# Mutating a helical minibinder against RatA

The surface covered on the bacterial ribosome association toxin RatA is built from helices and their neighbouring loops, with aliphatic and aromatic side chains interspersed with lysines. The binder is a 63-residue protein with three helices. All structures and changes in binding described here are predictions, not measurements.

Target sequence: MKLESKDIIPRSREEVYNVLKNDLEKLVPYMPNVSKIEMVNRTEKGEGITAITNHWYANAEIPTIAKKFIKEDLMSWKDKAVWNDKEFLVEYELESFWGNDIYDATGKNVISELGPNKTQLTLTCDLVIHPNKVPGVPKFLVKKVLPAIEGLIQKILQPNLTSLGKGLNEYFKAQK

Starting binder: NEEEREENILLVLISQILEQIGNPKEEYEEFKSELREYYSGADKPELLEDLEQIFEKKEEENQ

Here is the predicted structure of the unmutated complex.
């Protein structure tokens, strides 16, 4: 599955890039499908390259009946990102906490200058779900489980991968 | 601990399947019967107990 979004943000390229790189957690109140973002590692690699790992925690709509079985890590993932200050972009890969093999997600966010106070945020992500990698599924359930896994992973990841620009716009709107 | 995580994932997925089934009574009852038969034979009493709570809650929602 290929995900793409483009958003126009009425701020400079540098402001948008800085908020995304350094203040990402401040966007959480403006992203209804995210409960928390934590920066857990930051490594300066030199030449304007920074590796940042964030942990994301989702507010996904799941059946109320299932909520008692959700542990903290079922609704979370690692965002392993490499920020490039010279190109104003970030490349990332996602890793789930409950099974690294269940999906592969790699993406790129490009922050482009359209004018001195006009920025385009271009998000692209390649998401491949491997629902047969969930261990412990009995054979008679496999046909029903595969679409259920795909639906659940999409509910957790897709809104959060594609709604960043809306969150930025709401964040900057509140700053005025 | 890993087995418990796998079982919790499975219970969440079963709950998701029950939402997708909706309310054709025959499909729900057949699925419930299959789960009961499998897990009664698998010697997993705690998992079966959690499944029965899921069925009970779903049936309450459908009154």
């Amino acid at each position: 599955m290929k995900l793409e979004s483009k958003d126009i943000i009425p701020r400079s390229r540098e402001e948008v890039y800085n908020v995304l790189k350094n203040d990402l957690e401040k966007l959480v109140p403006y992203m209804p499908n995210v409960s928390k973002i934590e920066m857990v590692n930051r490594t300066e690699k030199g030449e304007g390259i920074t590796a940042i790992t964030n942990h994301w925690y989702a507010n996904a709509e799941i059946p109320t009946i299932a909520k008692k079985f959700i542990k903290e890590d079922l609704m979370s993932w690692k965002d392993k990102a490499v920020w490039n200050d010279k190109e104003f972009l970030v490349e990332y890969e996602l890793e789930s906490f409950w099974g690294n093999d269940i999906y592969d997600a790699t993406g790129k966010n490009v922050i482009s200058e359209l004018g001195p106070n006009k920025t385009q945020l271009t998000l692209t992500c390649d998401l491949v779900i491997h629902p047969n990698k969930v261990p412990g599924v009995p054979k008679f359930l496999v046909k029903k489980v595969l679409p259920a896994i795909e639906g659940l992973i999409q509910k957790i990841l897709q809104p959060n991968l594609t709604s960043l620009g809306k969150g930025l716009n709401e964040y900057f709107k509140a700053q005025k | 601990n890993e087995e418990e995580r796998e079982e919790n994932i499975l219970l969440v997925l079963i709950s998701q399947i029950l939402e997708q089934i909706g309310n054709p009574k025959e499909e729900y009852e057949e699925f419930k019967s299959e789960l009961r038969e499998y897990y009664s034979g698998a010697d997993k009493p705690e998992l079966l107990e959690d499944l029965e709570q899921i069925f009970e809650k779903k049936e309450e929602e459908n009154q």

At the start, binder helix 1 lies across target Phe69, Trp98 and Ala148, helix 2 meets Phe140 and Leu141, and helix 3 meets Ile65 and Phe69. Every mutation is in the binder and is made on the running best, initially this starting design.

## Design 1

Glu6 to Gln and Leu10 to Asp leave the predicted binding about the same. In helix 1, position 6 loses target Pro135, while position 10 goes from grazing Gly136, Val137 and Leu141 to touching Pro63. The binder adopts a different pose, so this says little about tolerance for aspartate in the original one. The starting design stays.

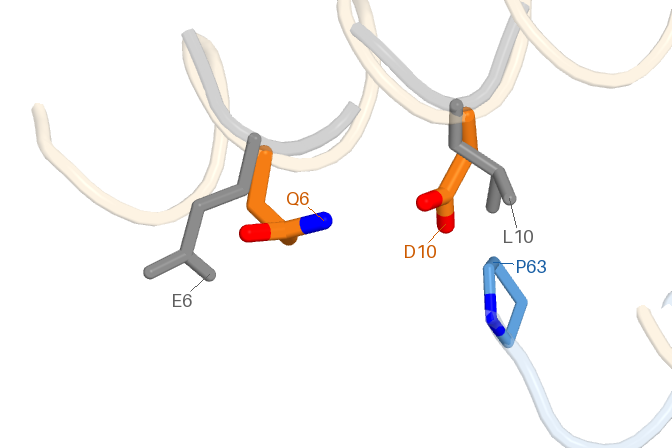
Leu10 to Asp and Glu6 to Gln with target Pro63, the old binder overlaid on the new pose; old side chains are gray, new ones orange and target residues blue. Throughout, dashed lines are the polar contacts of just the one model drawn; the discussion ignores those that don't recur across predictions.

## Design 2

Ile17 to Leu with Ile54 to Pro is predicted to destabilize the complex severely, and no reliable pose emerges. Ile17 had rested against target Lys144, Val145 and Ala148, and Ile54 against Ile65 and Phe69. Proline lacks a backbone NH and probably disrupts helix 3, though the leucine may also contribute.

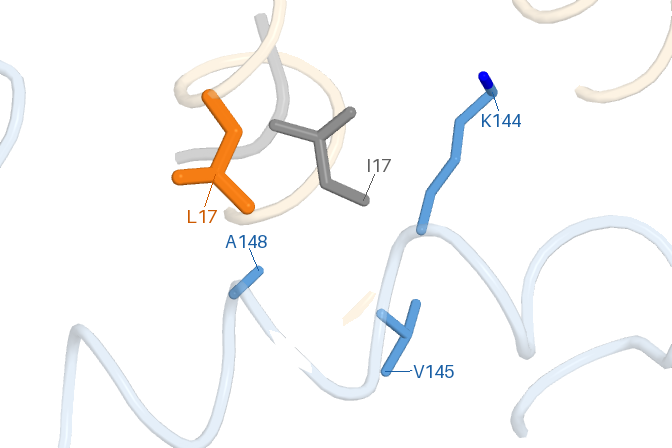
Ile17 to Leu, overlaid on the earlier pose, with target Lys144, Val145 and Ala148.

## Design 3

With Leu11 to Glu and Gln20 to Ser, the binder is far less likely to bind, by the model, and cannot be placed confidently. Leu11 had covered target Phe69, whereas Gln20 only brushed Pro147 and Ala148. A carboxylate against an aromatic face seems the likelier problem.

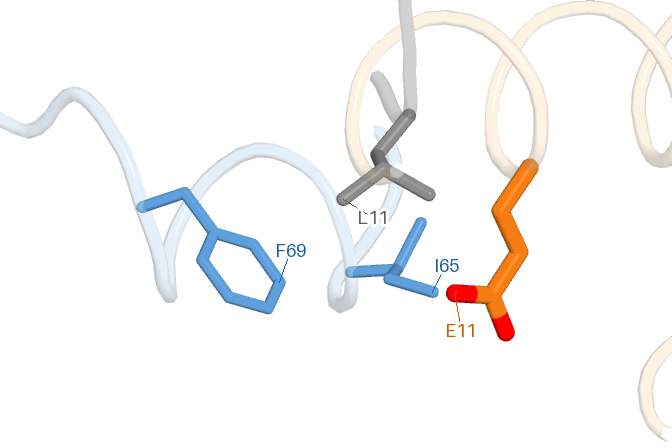
Leu11 to Glu with target Ile65 and Phe69.

## Design 4

Leu10 to Tyr and Lys57 to Glu make the modelled interface deteriorate, leaving the pose uncertain. Tyrosine may be too bulky where Leu10 skimmed target Gly136, Val137 and Leu141. Glutamate also shortens the hydrocarbon stem that Lys57 offered to target Ile65.

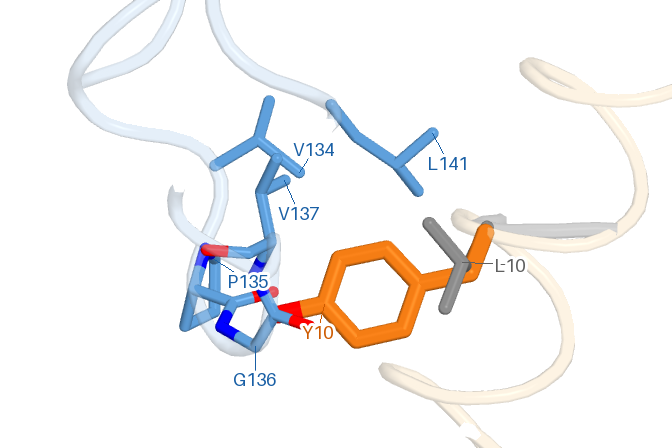
Leu10 to Tyr, overlaid on the earlier pose, with the target's Val134 to Val137 stretch and Leu141.

## Design 5

Leu13 to Glu with Ile54 to Met makes binding much less likely, by the model. No dependable pose remains. Leu13 had sat against target Ala148 and Ile149, where burying a charge should be costly. Methionine keeps position 54 hydrophobic, but its effect cannot be separated.

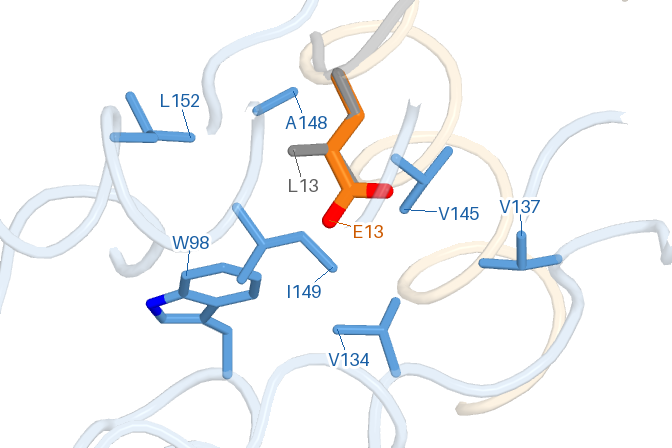
Leu13 to Glu, overlaid on the earlier pose, with target residues including Trp98, Val134, Ala148 and Ile149.

## Design 6

On combining Glu6 to Phe, Ile9 to Thr and Ile17 to Met, the modelled interface deteriorates sharply and the binder's placement becomes unclear. These helix 1 residues had touched target Pro135, the Leu74 and Trp98 pair, and the helix around Val145, respectively. Threonine plausibly weakens a hydrophobic contact, although Ile17 has now been replaced in two heavy losses.

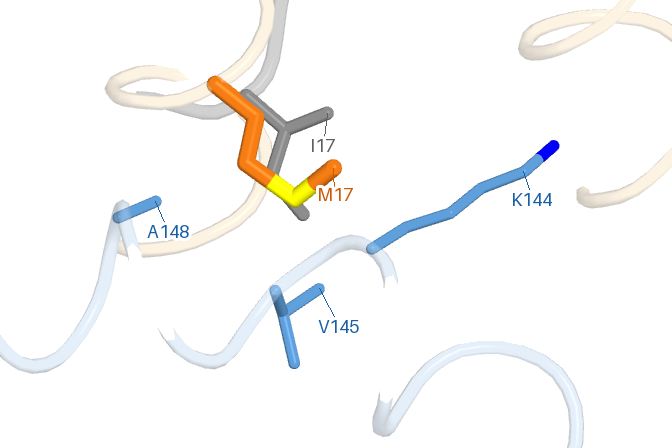
Ile17 to Met with target Lys144, Val145 and Ala148.

## Design 7

Ser15 to Leu, Leu35 to Trp and Ile54 to Leu are together predicted to destabilize the complex, with no trustworthy pose. Ser15 had been close against target Ala66, and Leu35 against Phe140 and Leu141. Both replacements add considerable bulk, so crowding is plausible; position 54 changes only its branching.

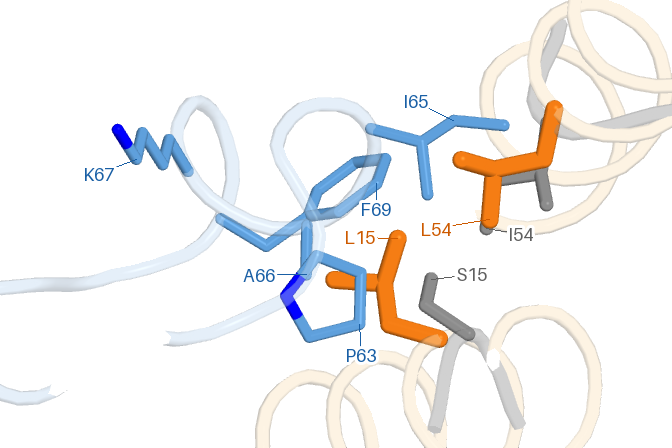
Ser15 to Leu and Ile54 to Leu, overlaid on the earlier pose, with target Ile65, Ala66 and Phe69.

## Design 8

Gln16 to Thr and Ile54 to Tyr yield a design less likely to bind, by the model, again without a settled pose. Threonine is shorter than the glutamine that reached target Ala148, and less comfortable in a helix. Tyrosine brings a ring and a hydroxyl toward target Ile65 and Phe69. Either could be responsible.

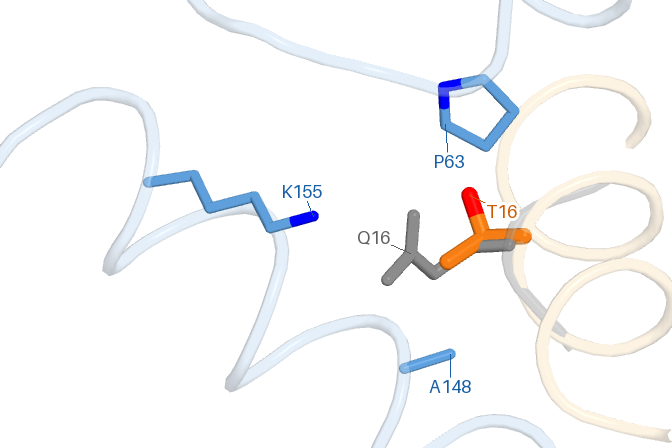
Gln16 to Thr with target Pro63, Ala148 and Lys155.

## Design 9

With Phe31 to Leu and Asp50 to Asn, the modelled interface improves, and this becomes the running best. In helix 2, position 31 moves from target Leu141 and Lys144 to Phe140. Asn50 retains the contact with target Phe69, now without a charge beside the ring.

Elsewhere, binder Glu4 gains a salt bridge to target Lys71 and Leu13 reaches Trp98 and Val134, while Leu35 loses Leu141. These scattered changes suggest a small reseating of the binder, attributable to neither mutation alone.

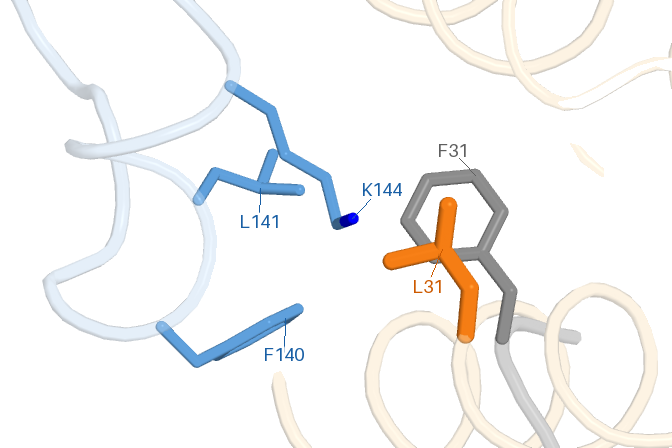
Phe31 to Leu with target Phe140, Leu141 and Lys144.

## Design 10

Asn8 to Val and Ile54 to Phe produce no appreciable change in predicted binding, and design 9 stays. Valine gives up the hydrogen bond from Asn8 to the backbone of target Phe69, while Phe54 keeps Ile65 but loses Phe69. Binder Ile9 and Leu13 also lose target Leu74 and Ile149. The contacts do not explain why this costs so little.

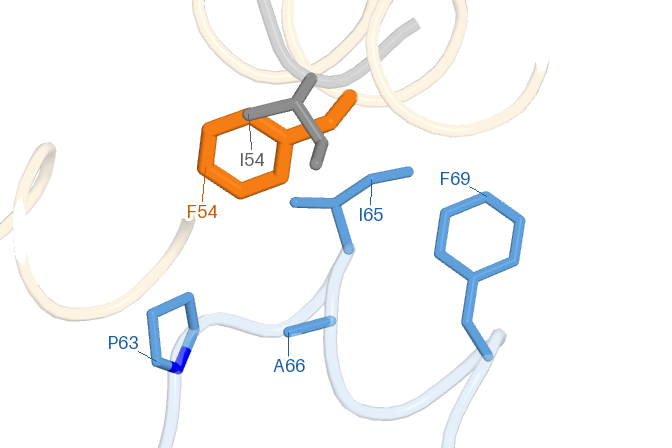
Ile54 to Phe with target Ile65, Ala66 and Phe69.

## Design 11

After Arg5 to His and Val12 to Ile, the design is about as likely to bind, by the model, and is not kept. Histidine loses the salt bridge to target Asp73 and the hydrogen bond to the Phe97 backbone, but holds Trp98 and touches Leu74, which binder Ile9 releases. Ile12 adds target Ala66 and Ile70 to its Leu152 contact. The extra hydrophobic contact may offset the polar losses.

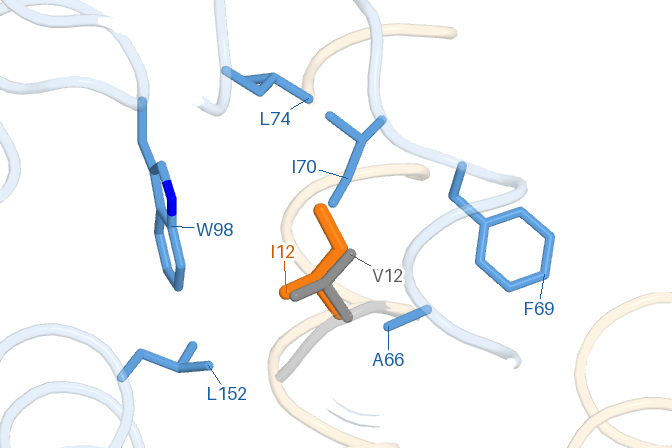
Val12 to Ile with target residues including Ala66, Ile70 and Leu152.

## Design 12

Leu10 to Phe with Gln16 to Asn is predicted to destabilize the complex. Position 10 shifts from target Val137 to Pro138 and Leu141. Asn16 keeps target Leu152 and meets Pro63, but loses Ala148 and the hydrogen bond to Lys155, presumably for lack of reach. Binder Glu34 gains a salt bridge to target Lys144, while Glu4 loses its bridge to Lys71.

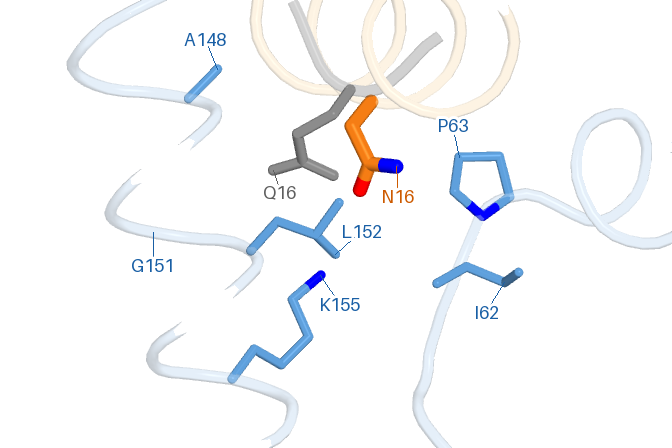
Gln16 to Asn with target Pro63, Ala148, Leu152 and Lys155.

## Design 13

Leu13 to Ile and Leu35 to Met are predicted to stabilize the complex, giving a new running best. Ile13 holds target Trp98 and Val134 but releases Ile149, and binder Ile17 loses Ala148. Met35 keeps target Phe140 and recovers Leu141. Its flexible, unbranched chain may fit that pair better, though the two mutations share the credit.

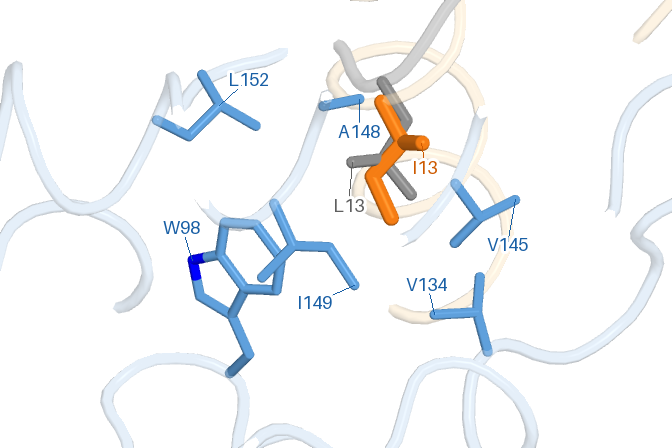
Leu13 to Ile with target residues including Trp98, Val134 and Ile149.

## Design 14

The modelled interface deteriorates with Ile13 to Val, Tyr39 to Phe and Ile54 to Ala. Val13 retains target Trp98 and Val134 with less bulk. Phe39 still touches Pro138 but has no hydroxyl to bond to the Gly136 backbone, and Ala54 keeps Ile65 but loses Phe69. Each mutation trims something, and the losses may add up.

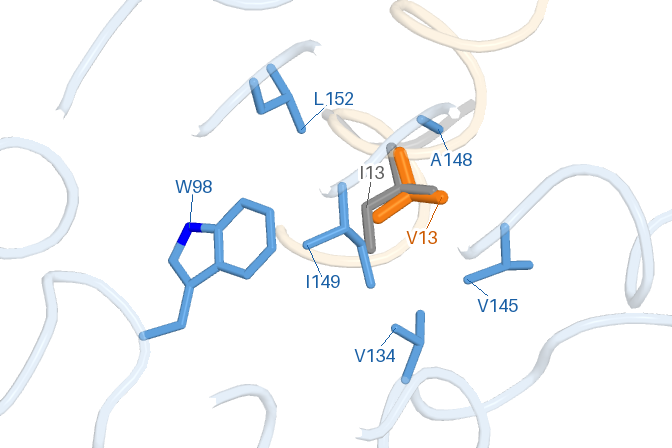
Ile13 to Val with target residues including Trp98, Val134 and Ile149.

## Design 15

Arg5 to His and Ser15 to Ala make the binder far less likely to bind, by the model. His5 bonds to the backbone of target Phe97 but loses both the Trp98 backbone and the Asp73 salt bridge. Ala15 keeps serine's contacts with Ile65 and Ala66. Binder Val12, Ile13 and Leu31 also lose target Ile70, Trp98 and Phe140, respectively. Histidine is the likelier cause, yet it was tolerated alongside Ile12 in design 11, so context seems to matter.

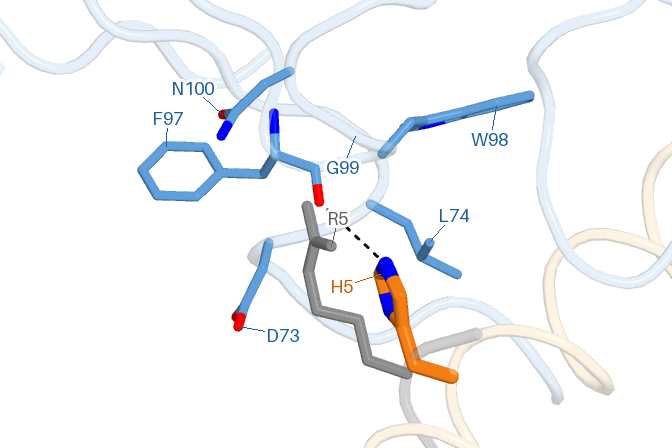
Arg5 to His with target Asp73, Phe97 and Trp98.

## Design 16

Glu27 to Gln with Leu31 to Ala is predicted to destabilize the complex. Neutral Gln27 gives up the salt bridge to target Lys144, while Ala31 loses Lys144 and hardly reaches Phe140. Helix 2 thus sheds both charge pairing and hydrophobic cover, which a new hydrogen bond from binder Gln20 to the target Ala148 backbone apparently cannot replace.

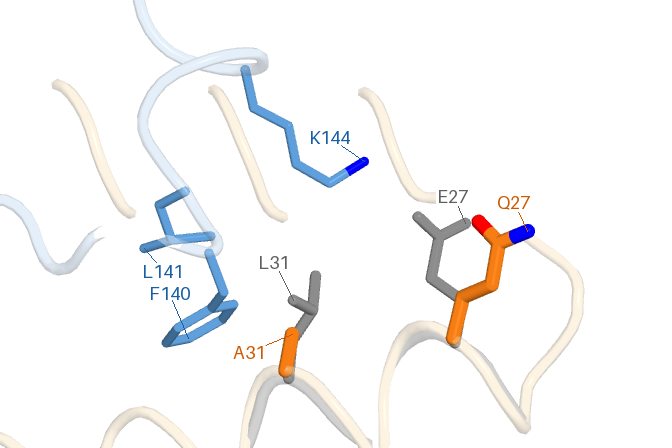
Leu31 to Ala and Glu27 to Gln with target Phe140, Leu141 and Lys144.

## Design 17

Ser15 to Ala, Gln16 to Glu and Asp43 to Gly make a design more likely to bind, by the model, and it takes over as the running best. Glu16 turns the hydrogen bond with target Lys155 into a salt bridge, keeps Ala148 and Leu152, and adds Gly151. Ala15 stays against Ile65 and Ala66, and loop position 43 has no lasting target contact before or after. Binder Gln20 and Glu61 gain target Pro147 and Ile65, while Val12 and Ile13 lose Ile70 and Trp98.

Glutamine's reach with an added charge is an attractive explanation, though not an isolated one. Alanine's presence here also points toward histidine as the trouble in design 15.

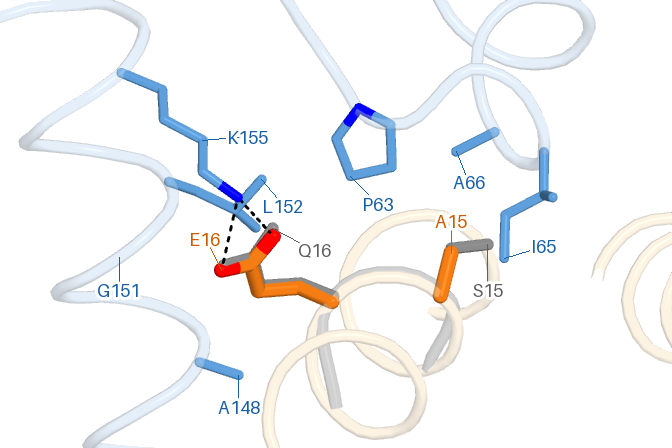
Gln16 to Glu and Ser15 to Ala with target residues including Ile65, Ala66, Leu152 and Lys155.

## Design 18

Tyr38 to Trp and Lys58 to Arg leave the modelled interface essentially no better or worse, so design 17 stays. Trp38 covers target Pro138 and Phe140 as tyrosine did, and Arg58 still meets Ile65, consistent with conservative replacements. Binder Glu19 gains a salt bridge to target Lys155 and Glu61 loses Ile65, with no net predicted benefit.

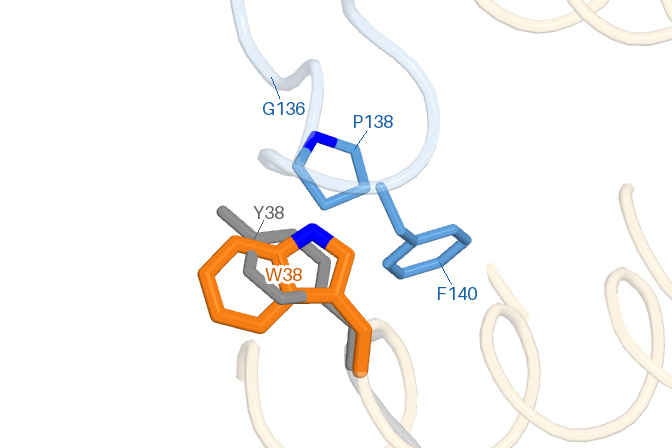
Tyr38 to Trp with target Gly136, Pro138 and Phe140.

## Design 19

With Glu34 to Lys and Ile54 to Val, the modelled interface improves, and both mutations are kept. Lys34 continues to lie against target Phe140, where a long, positively charged side chain may suit the ring better. Val54 touches both Ile65 and Phe69, whereas isoleucine had come to touch only Phe69; the smaller residue perhaps lets helix 3 settle closer. Binder Arg5 gains close contact with target Asp73, and Tyr38 loses Phe140.

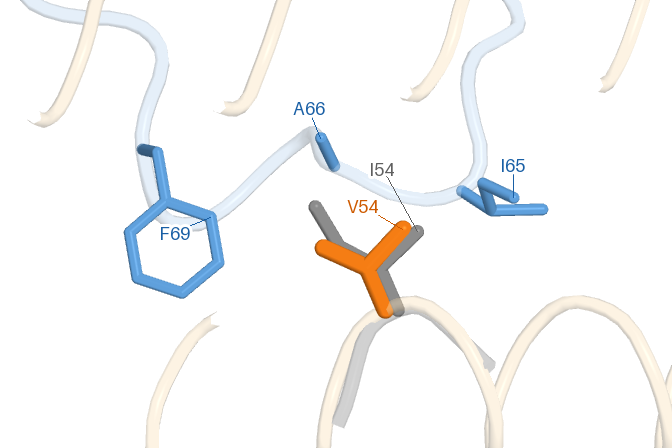
Ile54 to Val with target Ile65, Ala66 and Phe69.

## What the predictions favor on this surface

Design 19 is the best overall, with a confidently modelled interface, and is far more likely to bind than the start, by the model. It carries the mutations from designs 9, 13, 17 and 19.

Final binder: NEEEREENILLVIIAEILEQIGNPKEEYEELKSKMREYYSGAGKPELLENLEQVFEKKEEENQ

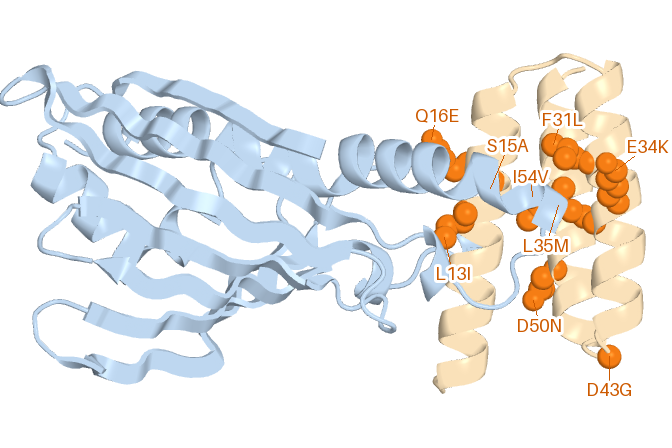
The whole final complex, target pale blue and binder pale orange, with side chains that differ from the start as orange spheres.

Because mutations came in groups, individual preferences remain inferences. The predictions favor an aliphatic face on binder helix 1: Ile9 against target Leu74 and Trp98, Leu11 and Val12 against Phe69, Ile13 against Val134 and Ile149, and Ile17 against Lys144, with a small residue at 15 beside Ala66. On helix 2, medium-sized Leu31 and Met35 cover target Phe140, joined by Lys34, with an aromatic at 38 against Pro138. On helix 3, compact Val54 meets target Ile65 and Phe69, and neutral Asn50 flanks the ring.

Around this core, the predictions favor polar side chains long enough to reach their partners: binder Glu16 to target Lys155, Glu27 to Lys144, Arg5 to Asp73 and the Trp98 backbone, and Tyr39 to the Gly136 backbone.

They argue against acids at binder positions 11 and 13, proline in helix 3, aromatics at 10, much added bulk at 15 and 35, shorter residues at 16, and alanine at 31 or 54. Replacing Ile9 or Ile17 also looks risky.